This site asks a binder to cover greasy side chains on helices and loops while also satisfying exposed backbone and a strongly acidic tail. The target is an HTH cro/C1-type domain-containing protein, and the binder is a nanobody.

Target: MSILKTKIHELRRERNMKQEELAKLVGVRRETIGHLENERYNPSLKLAMDIAKVFGKSVEEVFEFIDDEEE

Starting nanobody: QVQLVESGGGSVQAGGSLRLSCAASGNTSSIKEMGWFRQGPGKEREGVASINVGDGSTYYTDSVKGRFTISQDNAKNTIYLQMNSLKPEDTAMYFCAGLALVRTRSGSSRPRLYWGRGTQVTVSS

Backbone model:
């Protein structure tokens, strides 16, 4: 199974933000945030954009997409 | 590989309209979603709109809702961004993005984000 690495846990913890708080800000269930942090879920482009905006980061700073050499 | 080519940028007065296009080529069947991002002067690149190429569902950031419309032409592997009621705050480099699932040498499917080169939109007051 392909799993996307994320920095969501680290970024959320730095801000003392609960999973539920992030979920409310981006309009998903708390368990969706939990799945993302446990790398069990690939987000939609919309969700990735919304999460990055909450942290004031680019999408690529929050999510570790593969690059050309990994093909 | 996937290549994304934007067009349709330019300069327009506030209140005007522009239509951006993004044509995808290469392994386009791997693309699951496409969208538009923008980067204004001194700012981070932000998401503007996206579309799921499979079911056609769309999403917009709040600042463009009601003014911008994303659409797709599946036969041409192309998405569009119709931008109406443009404001100086919409001035930015607009980038097309494609989210694909790509099979690695190990046989795993991994998400990859493709970017176009960008097209400049300038809105003068």

Every structure and effect described here is computed, not measured. Numbering runs sequentially along each chain, without an antibody numbering scheme. Edits always alter the binder, and each variant is built on and compared with the reference, the best design so far.

## Variant 1: position 33

Glu33 in CDR1 touches target Ser44 and Leu45 and hydrogen-bonds to the Leu45 backbone. How does p.Glu33Arg alter recognition?

Result: Predicted recognition worsens sharply, and no reliable pose emerges. Arginine probably cannot replace an acidic group that accepts a backbone hydrogen bond.

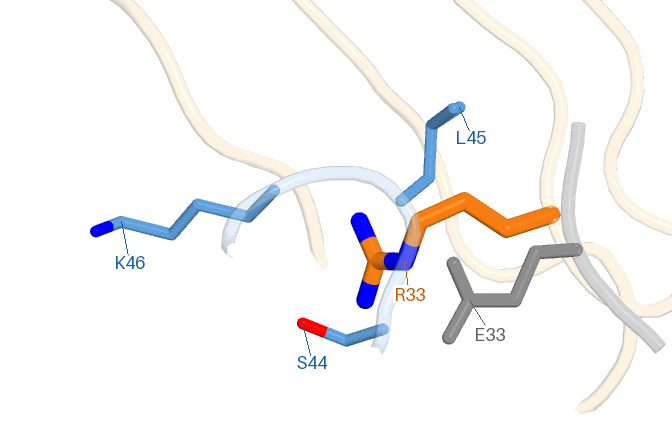
Binder edit p.Glu33Arg beside target Ser44, Leu45 and Lys46, with the old side chain gray, the new one orange and the target blue. Each close-up shows one of several predicted models, with close polar atoms joined by dashes; the text goes by what most predictions agree on, which may be fewer bonds.

## Variant 2: position 59

Tyr59 in CDR2 rests against target Lys46. What does p.Tyr59Lys do to binding?

Result: Predicted binding weakens, and the pose becomes uncertain. The edit may trade a useful ring contact for repulsion between lysines.

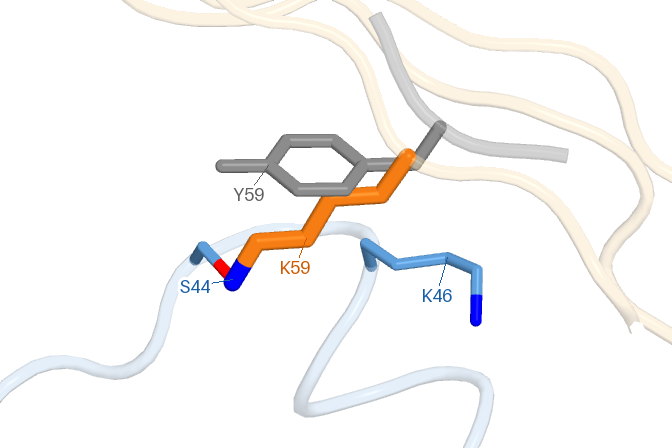
p.Tyr59Lys near target Ser44 and Lys46.

## Variant 3: position 112

Arg112 in CDR3 touches target Ile66 and forms a salt bridge with Asp68. Can I order p.Arg112Lys without losing binding?

Result: Yes, binding is expected to hold, though the reference stays. Lysine keeps those contacts and reaches target Glu69, suggesting that either positive side chain serves.

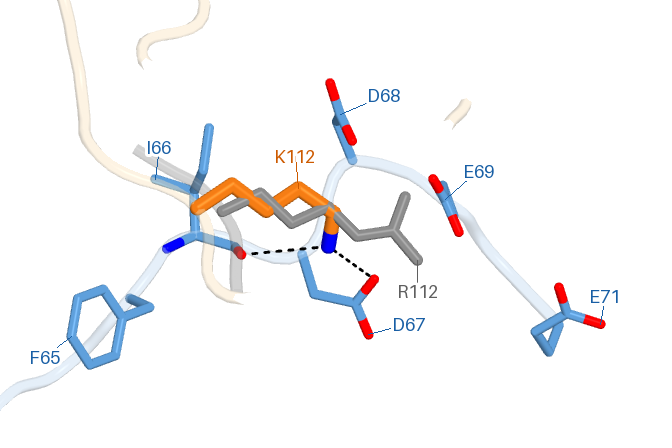
p.Arg112Lys near target Ile66, Asp68 and Glu69.

## Variant 4: positions 59 and 104

Tyr59 meets target Lys46, while Thr104 in CDR3 grazes target Glu71. How does p.Tyr59Trp + p.Thr104Tyr alter recognition?

Result: Predicted recognition worsens, with no dependable placement. Either larger side chain could fit poorly, and their effects cannot be separated.

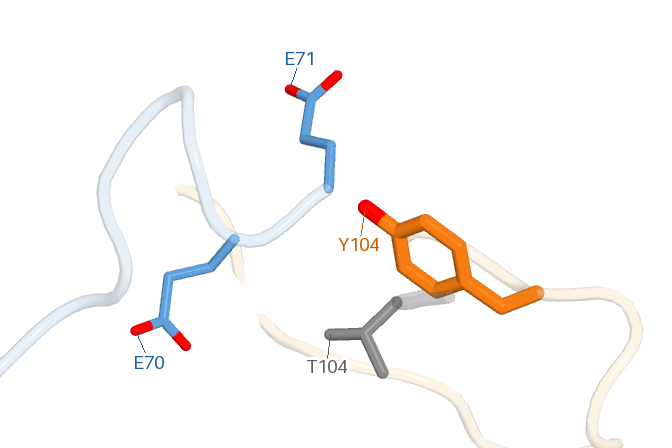
p.Thr104Tyr, overlaid on the reference pose, near target Glu70 and Glu71.

## Variant 5: position 111

Pro111 in CDR3 touches target Leu4 and shares a backbone hydrogen bond with Ile66. What does p.Pro111Phe do to binding?

Result: Modelled binding weakens, and the pose is unresolved. A broad, rigid ring may be the wrong shape for this space.

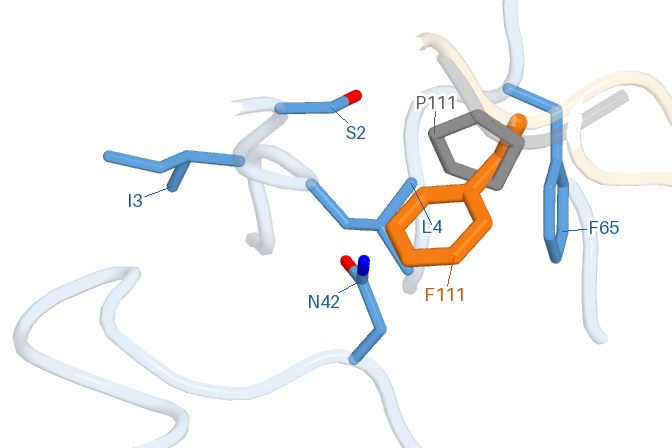
p.Pro111Phe, overlaid on the reference pose, near target Leu4, Asn42 and Phe65.

## Variant 6: position 113

Leu113 in CDR3 lies against target Phe65. Can I order p.Leu113Lys and keep binding?

Result: No, predicted binding drops steeply, leaving no trustworthy pose. Burying a charge against that nonpolar ring is probably costly.

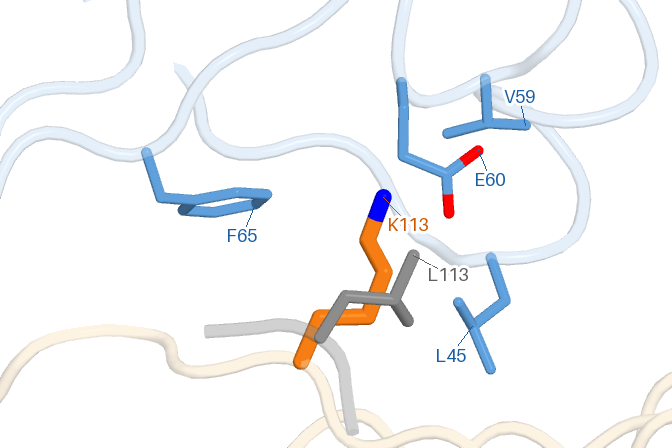
p.Leu113Lys near target Leu45, Val59 and Phe65.

## Variant 7: positions 105 and 113

Arg105 in CDR3 only brushes target Glu71, while Leu113 covers target Phe65. How does p.Arg105Asn + p.Leu113Ser alter recognition?

Result: Predicted recognition worsens, and the placement is unclear. Losing leucine's greasy surface is a plausible cause, but losing a positive charge near the acidic tail could contribute.

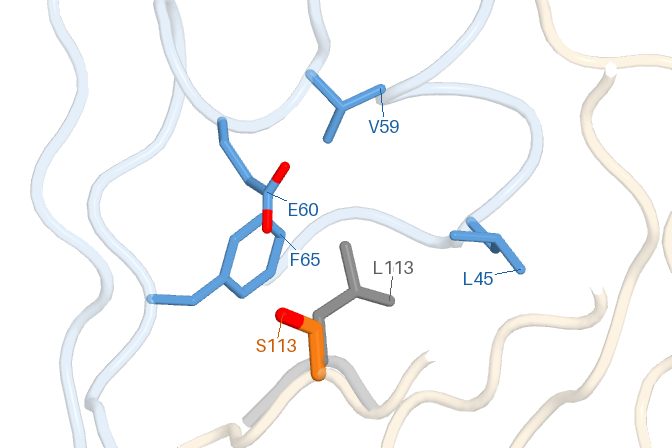
p.Leu113Ser, overlaid on the reference pose, near target Leu45, Val59 and Phe65.

## Variant 8: position 99

Leu99 in CDR3 also contacts target Phe65. What does p.Leu99Asp do to binding?

Result: Predicted binding weakens greatly, without a settled pose. Aspartate would likely shed water here and gain little in return.

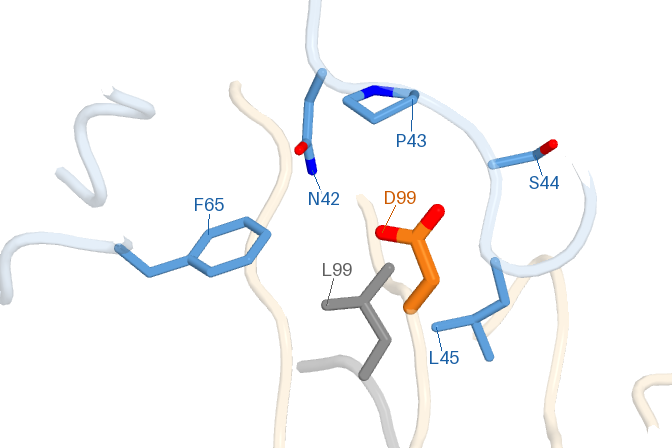
p.Leu99Asp near target Ser44, Leu45 and Phe65.

## Variant 9: position 104

Thr104 makes only glancing contact with target Glu71. Can I order p.Thr104Lys without losing binding?

Result: Yes, binding is predicted to hold steady, and the reference is retained. Lysine likewise just skims Glu71, so its charge seems to add little. Elsewhere, binder Tyr59 gains contact with target Asp50, while binder Arg112 loses its packing against target Asp68.

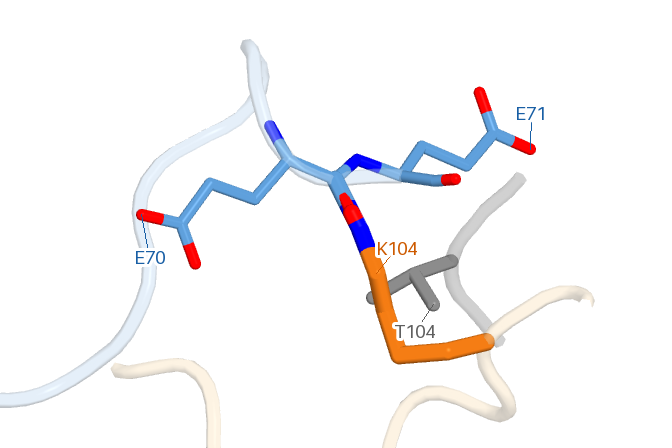
p.Thr104Lys near target Glu70 and Glu71.

## Variant 10: position 99

Leu99 sits against the ring of target Phe65. How does p.Leu99Phe alter recognition?

Result: Modelled recognition worsens, and no clear pose forms. Since aspartate also fares poorly, this position appears to need leucine's shape as well as its nonpolar character.

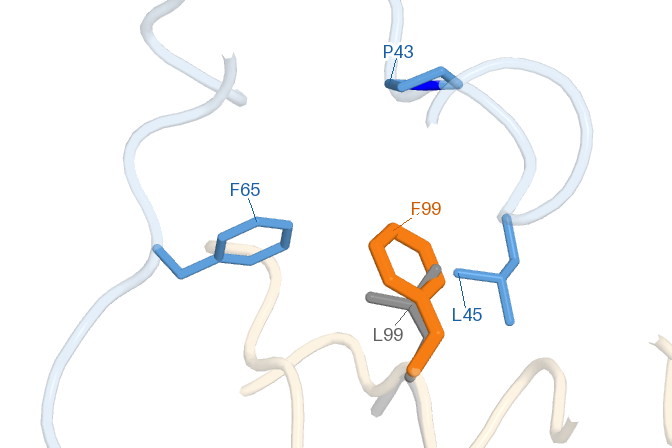
p.Leu99Phe near target Pro43, Leu45 and Phe65.

## Variant 11: positions 110 and 111

In CDR3, Arg110 touches target Ile66 and hydrogen-bonds through its backbone to Ser2. Pro111 contacts target Leu4 and the Ile66 backbone. What does p.Arg110Ser + p.Pro111Leu do to binding?

Result: Predicted binding strengthens, and this variant becomes the reference. Ser110 touches target Ile3 and Ile66 and hydrogen-bonds to the Ile3 backbone. Leu111 keeps proline's contacts and adds target Asn42, Pro43 and Phe65.

Nearby, binder Ser108 meets target Ile3, and binder Ser109 swaps its backbone bond to target Ser2 for backbone pairing with Met1 and Ile3. Leucine may fill the space better than proline or phenylalanine while serine helps align the chains, but neither edit is tested alone.

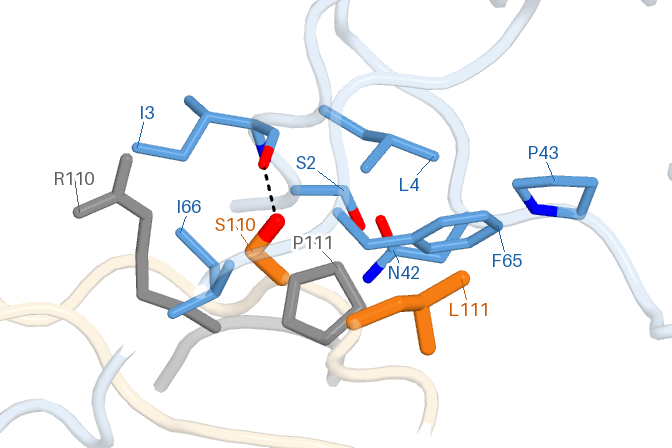
p.Arg110Ser + p.Pro111Leu near target Ile3, Leu4, Asn42, Pro43, Phe65 and Ile66.

## Variant 12: positions 108 and 112

Ser108 touches target Ile3, and Arg112 lies along target Ile66 and Asp68. Can I order p.Ser108Lys + p.Arg112Lys and keep binding?

Result: Yes, computed binding is about the same, so neither edit is adopted. Lys108 adds target Met1, Lys112 keeps only Ile66, and binder Ser110 loses its bond to the target Ile3 backbone. The gain and losses may cancel.

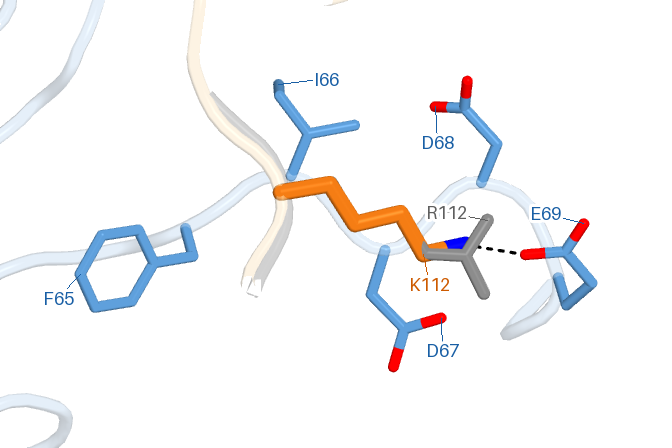
p.Arg112Lys near target Ile66, Asp67 and Asp68.

## Variant 13: positions 35 and 104

Gly35 in CDR1 lightly touches target Leu45, and Thr104 now contacts target Ile3 and Glu70. How does p.Gly35Arg + p.Thr104Ser alter recognition?

Result: Predicted recognition worsens severely, with no credible placement. Arginine may crowd Leu45 where glycine leaves room, though the serine edit could share responsibility.

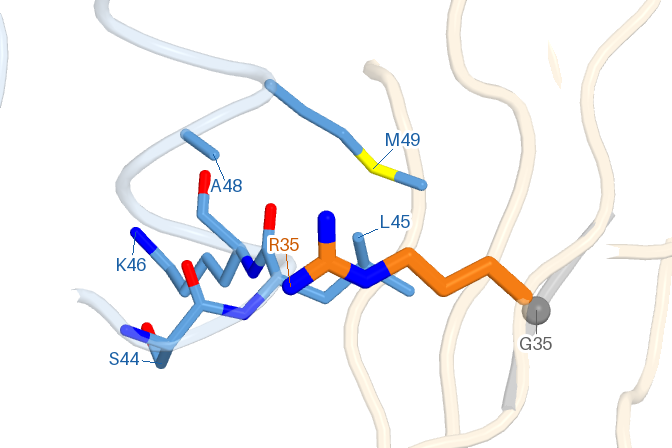
p.Gly35Arg, overlaid on the reference pose, near target Leu45, Ala48 and Met49.

## Variant 14: position 33

Glu33 contacts target Ser44 and Leu45, hydrogen-bonding to the latter's backbone. What does p.Glu33Asp do to binding?

Result: Predicted binding strengthens, and the edit joins the reference. Asp33 retains the Leu45 contact and bond but releases Ser44, which binder Leu99 now touches. The shorter acid probably preserves the bond while allowing a closer fit.

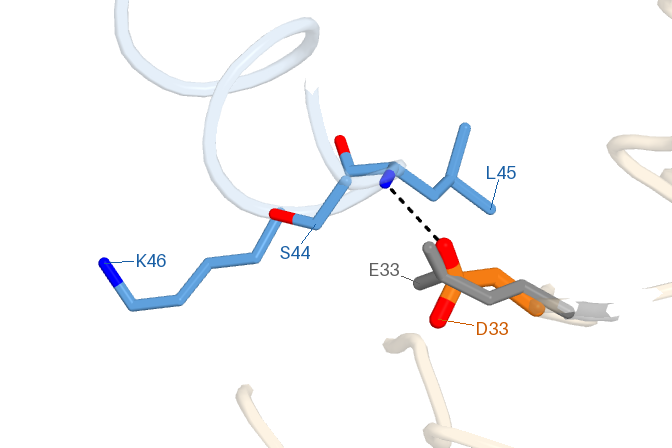
p.Glu33Asp beside target Ser44, Leu45 and Lys46.

## Variant 15: position 110

Ser110 hydrogen-bonds to the target Ile3 backbone and touches Ile66. Can I order p.Ser110Asn without losing binding?

Result: No, binding is expected to drop. Asparagine keeps both interactions, but binder Ser109 loses its backbone pairing with target Ile3. The extra bulk may nudge the chains out of alignment.

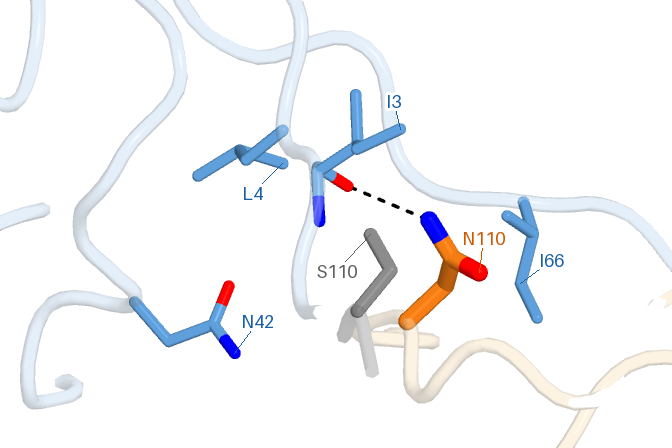
p.Ser110Asn near target Ile3, Leu4 and Ile66.

## Variant 16: positions 108 and 109

Ser108 touches target Ile3, while Ser109 hydrogen-bonds with target Met1, Ser2 and Ile3. How does p.Ser108Ile + p.Ser109Ile alter recognition?

Result: Predicted recognition is essentially unchanged, and the reference stands. Ile108 makes no lasting contact. Ile109 rests on target Ser2 and keeps only the backbone bond to Ile3, which may matter more than the bonds it loses.

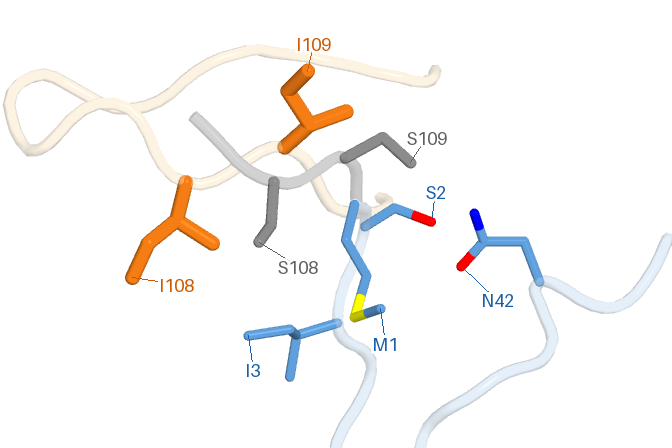
p.Ser108Ile + p.Ser109Ile near target Met1, Ser2 and Ile3.

## Variant 17: positions 103 and 113

Arg103 in CDR3 has no stable target contact, while Leu113 meets target Phe65. What does p.Arg103Lys + p.Leu113Ser do to binding?

Result: Modelled binding weakens greatly, and the pose is in doubt. Every variant replacing Leu113 fares worse, which points to lost nonpolar contact, although serine is never tested alone.

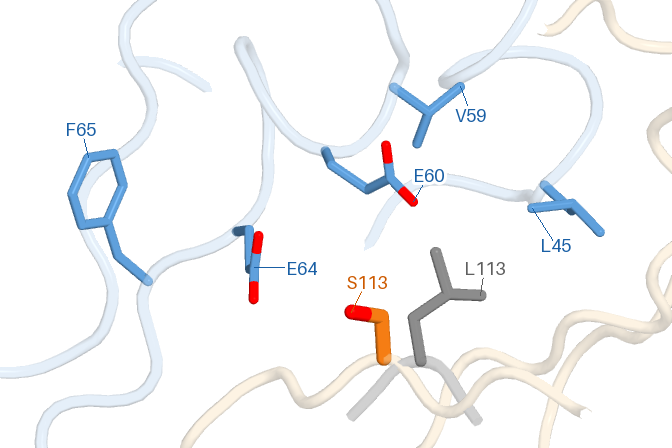
p.Leu113Ser near target Leu45, Val59 and Phe65.

## Variant 18: position 102

Val102 in CDR3 leans on target Ile66. Can I order p.Val102Met and keep binding?

Result: No, predicted binding falls. Methionine still touches Ile66, so the contacts do not explain the loss.

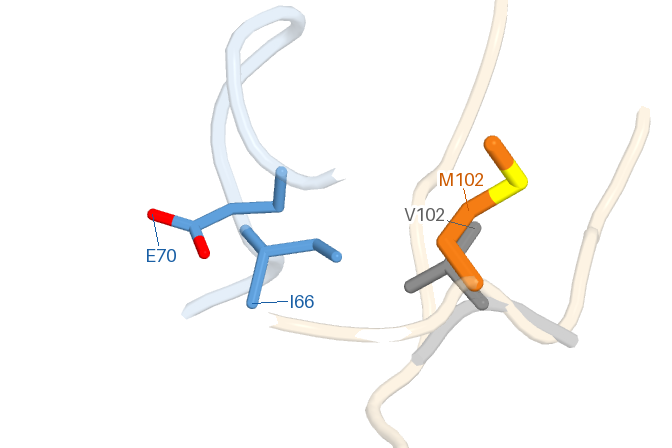
p.Val102Met near target Ile66 and Glu70.

## Variant 19: positions 33 and 50

Asp33 touches target Leu45 and bonds to its backbone, while Ser50 in CDR2 contacts target Leu45 and Met49. How does p.Asp33His + p.Ser50Tyr alter recognition?

Result: Predicted recognition worsens sharply, and the binder shifts. His33 touches target Ser44 and Leu45 but bonds to the Pro43 backbone instead. Tyr50 trades target Met49 for Lys46. Binder Phe37 loses target Val59 and binder Leu99 loses target Ser44, despite new contacts elsewhere. Either larger side chain could drive the displacement.

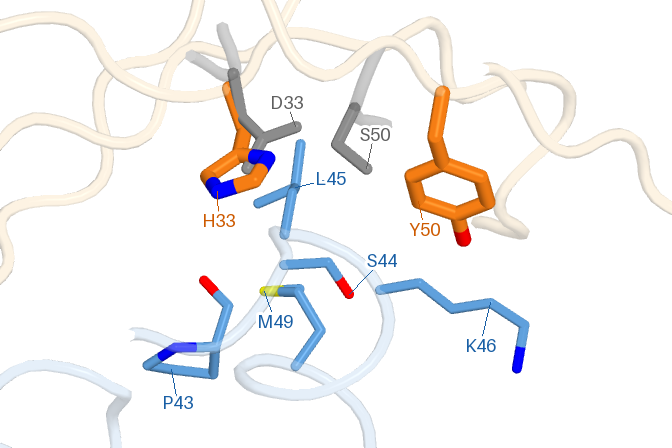
p.Asp33His + p.Ser50Tyr near target Pro43, Leu45, Lys46 and Met49.

## What this target wants

The best design is variant 14, carrying p.Glu33Asp + p.Arg110Ser + p.Pro111Leu. Its modelled interface is confident, and its predicted binding is far better than the starting design's.

Final nanobody: QVQLVESGGGSVQAGGSLRLSCAASGNTSSIKDMGWFRQGPGKEREGVASINVGDGSTYYTDSVKGRFTISQDNAKNTIYLQMNSLKPEDTAMYFCAGLALVRTRSGSSSLRLYWGRGTQVTVSS

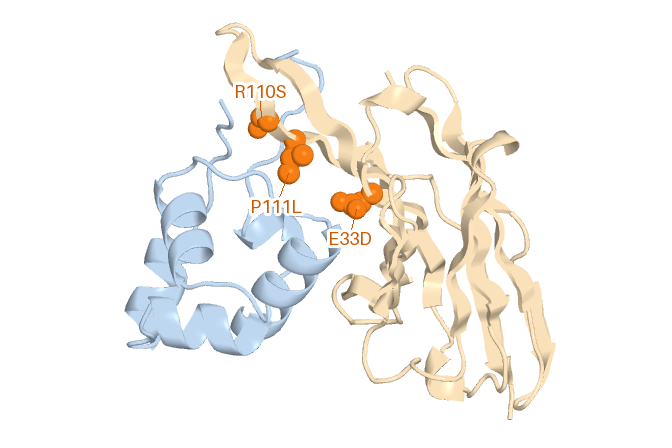
The final complex, with the target pale blue, the binder pale orange and the changed side chains as orange spheres.

The predictions favor leucines at binder positions 99, 111 and 113 around target Phe65, with Val102 against target Ile66. They also favor a short acid at binder position 33 for the target Leu45 backbone, serine at 110 for the Ile3 backbone, and tyrosine at 59 beside Lys46. Binder residues 109 and 111 pair their backbones with target Ile3 and Ile66, respectively.

In the framework, binder Phe37 covers target Leu45, Met49 and Val59, and binder Trp115 hydrogen-bonds to target Glu60, though neither is varied. Binder positions 104, 108 and 109 tolerate some change, and 112 accepts either arginine or lysine, but added positive charge near the acidic tail brings no predicted gain.

The predictions argue against charged or small polar replacements for binder Leu99 and Leu113, phenylalanine at 99 or 111, and longer side chains at 33, 102 or 110. Less certainly, they also discourage bulk at binder positions 35 and 50, beside target Leu45.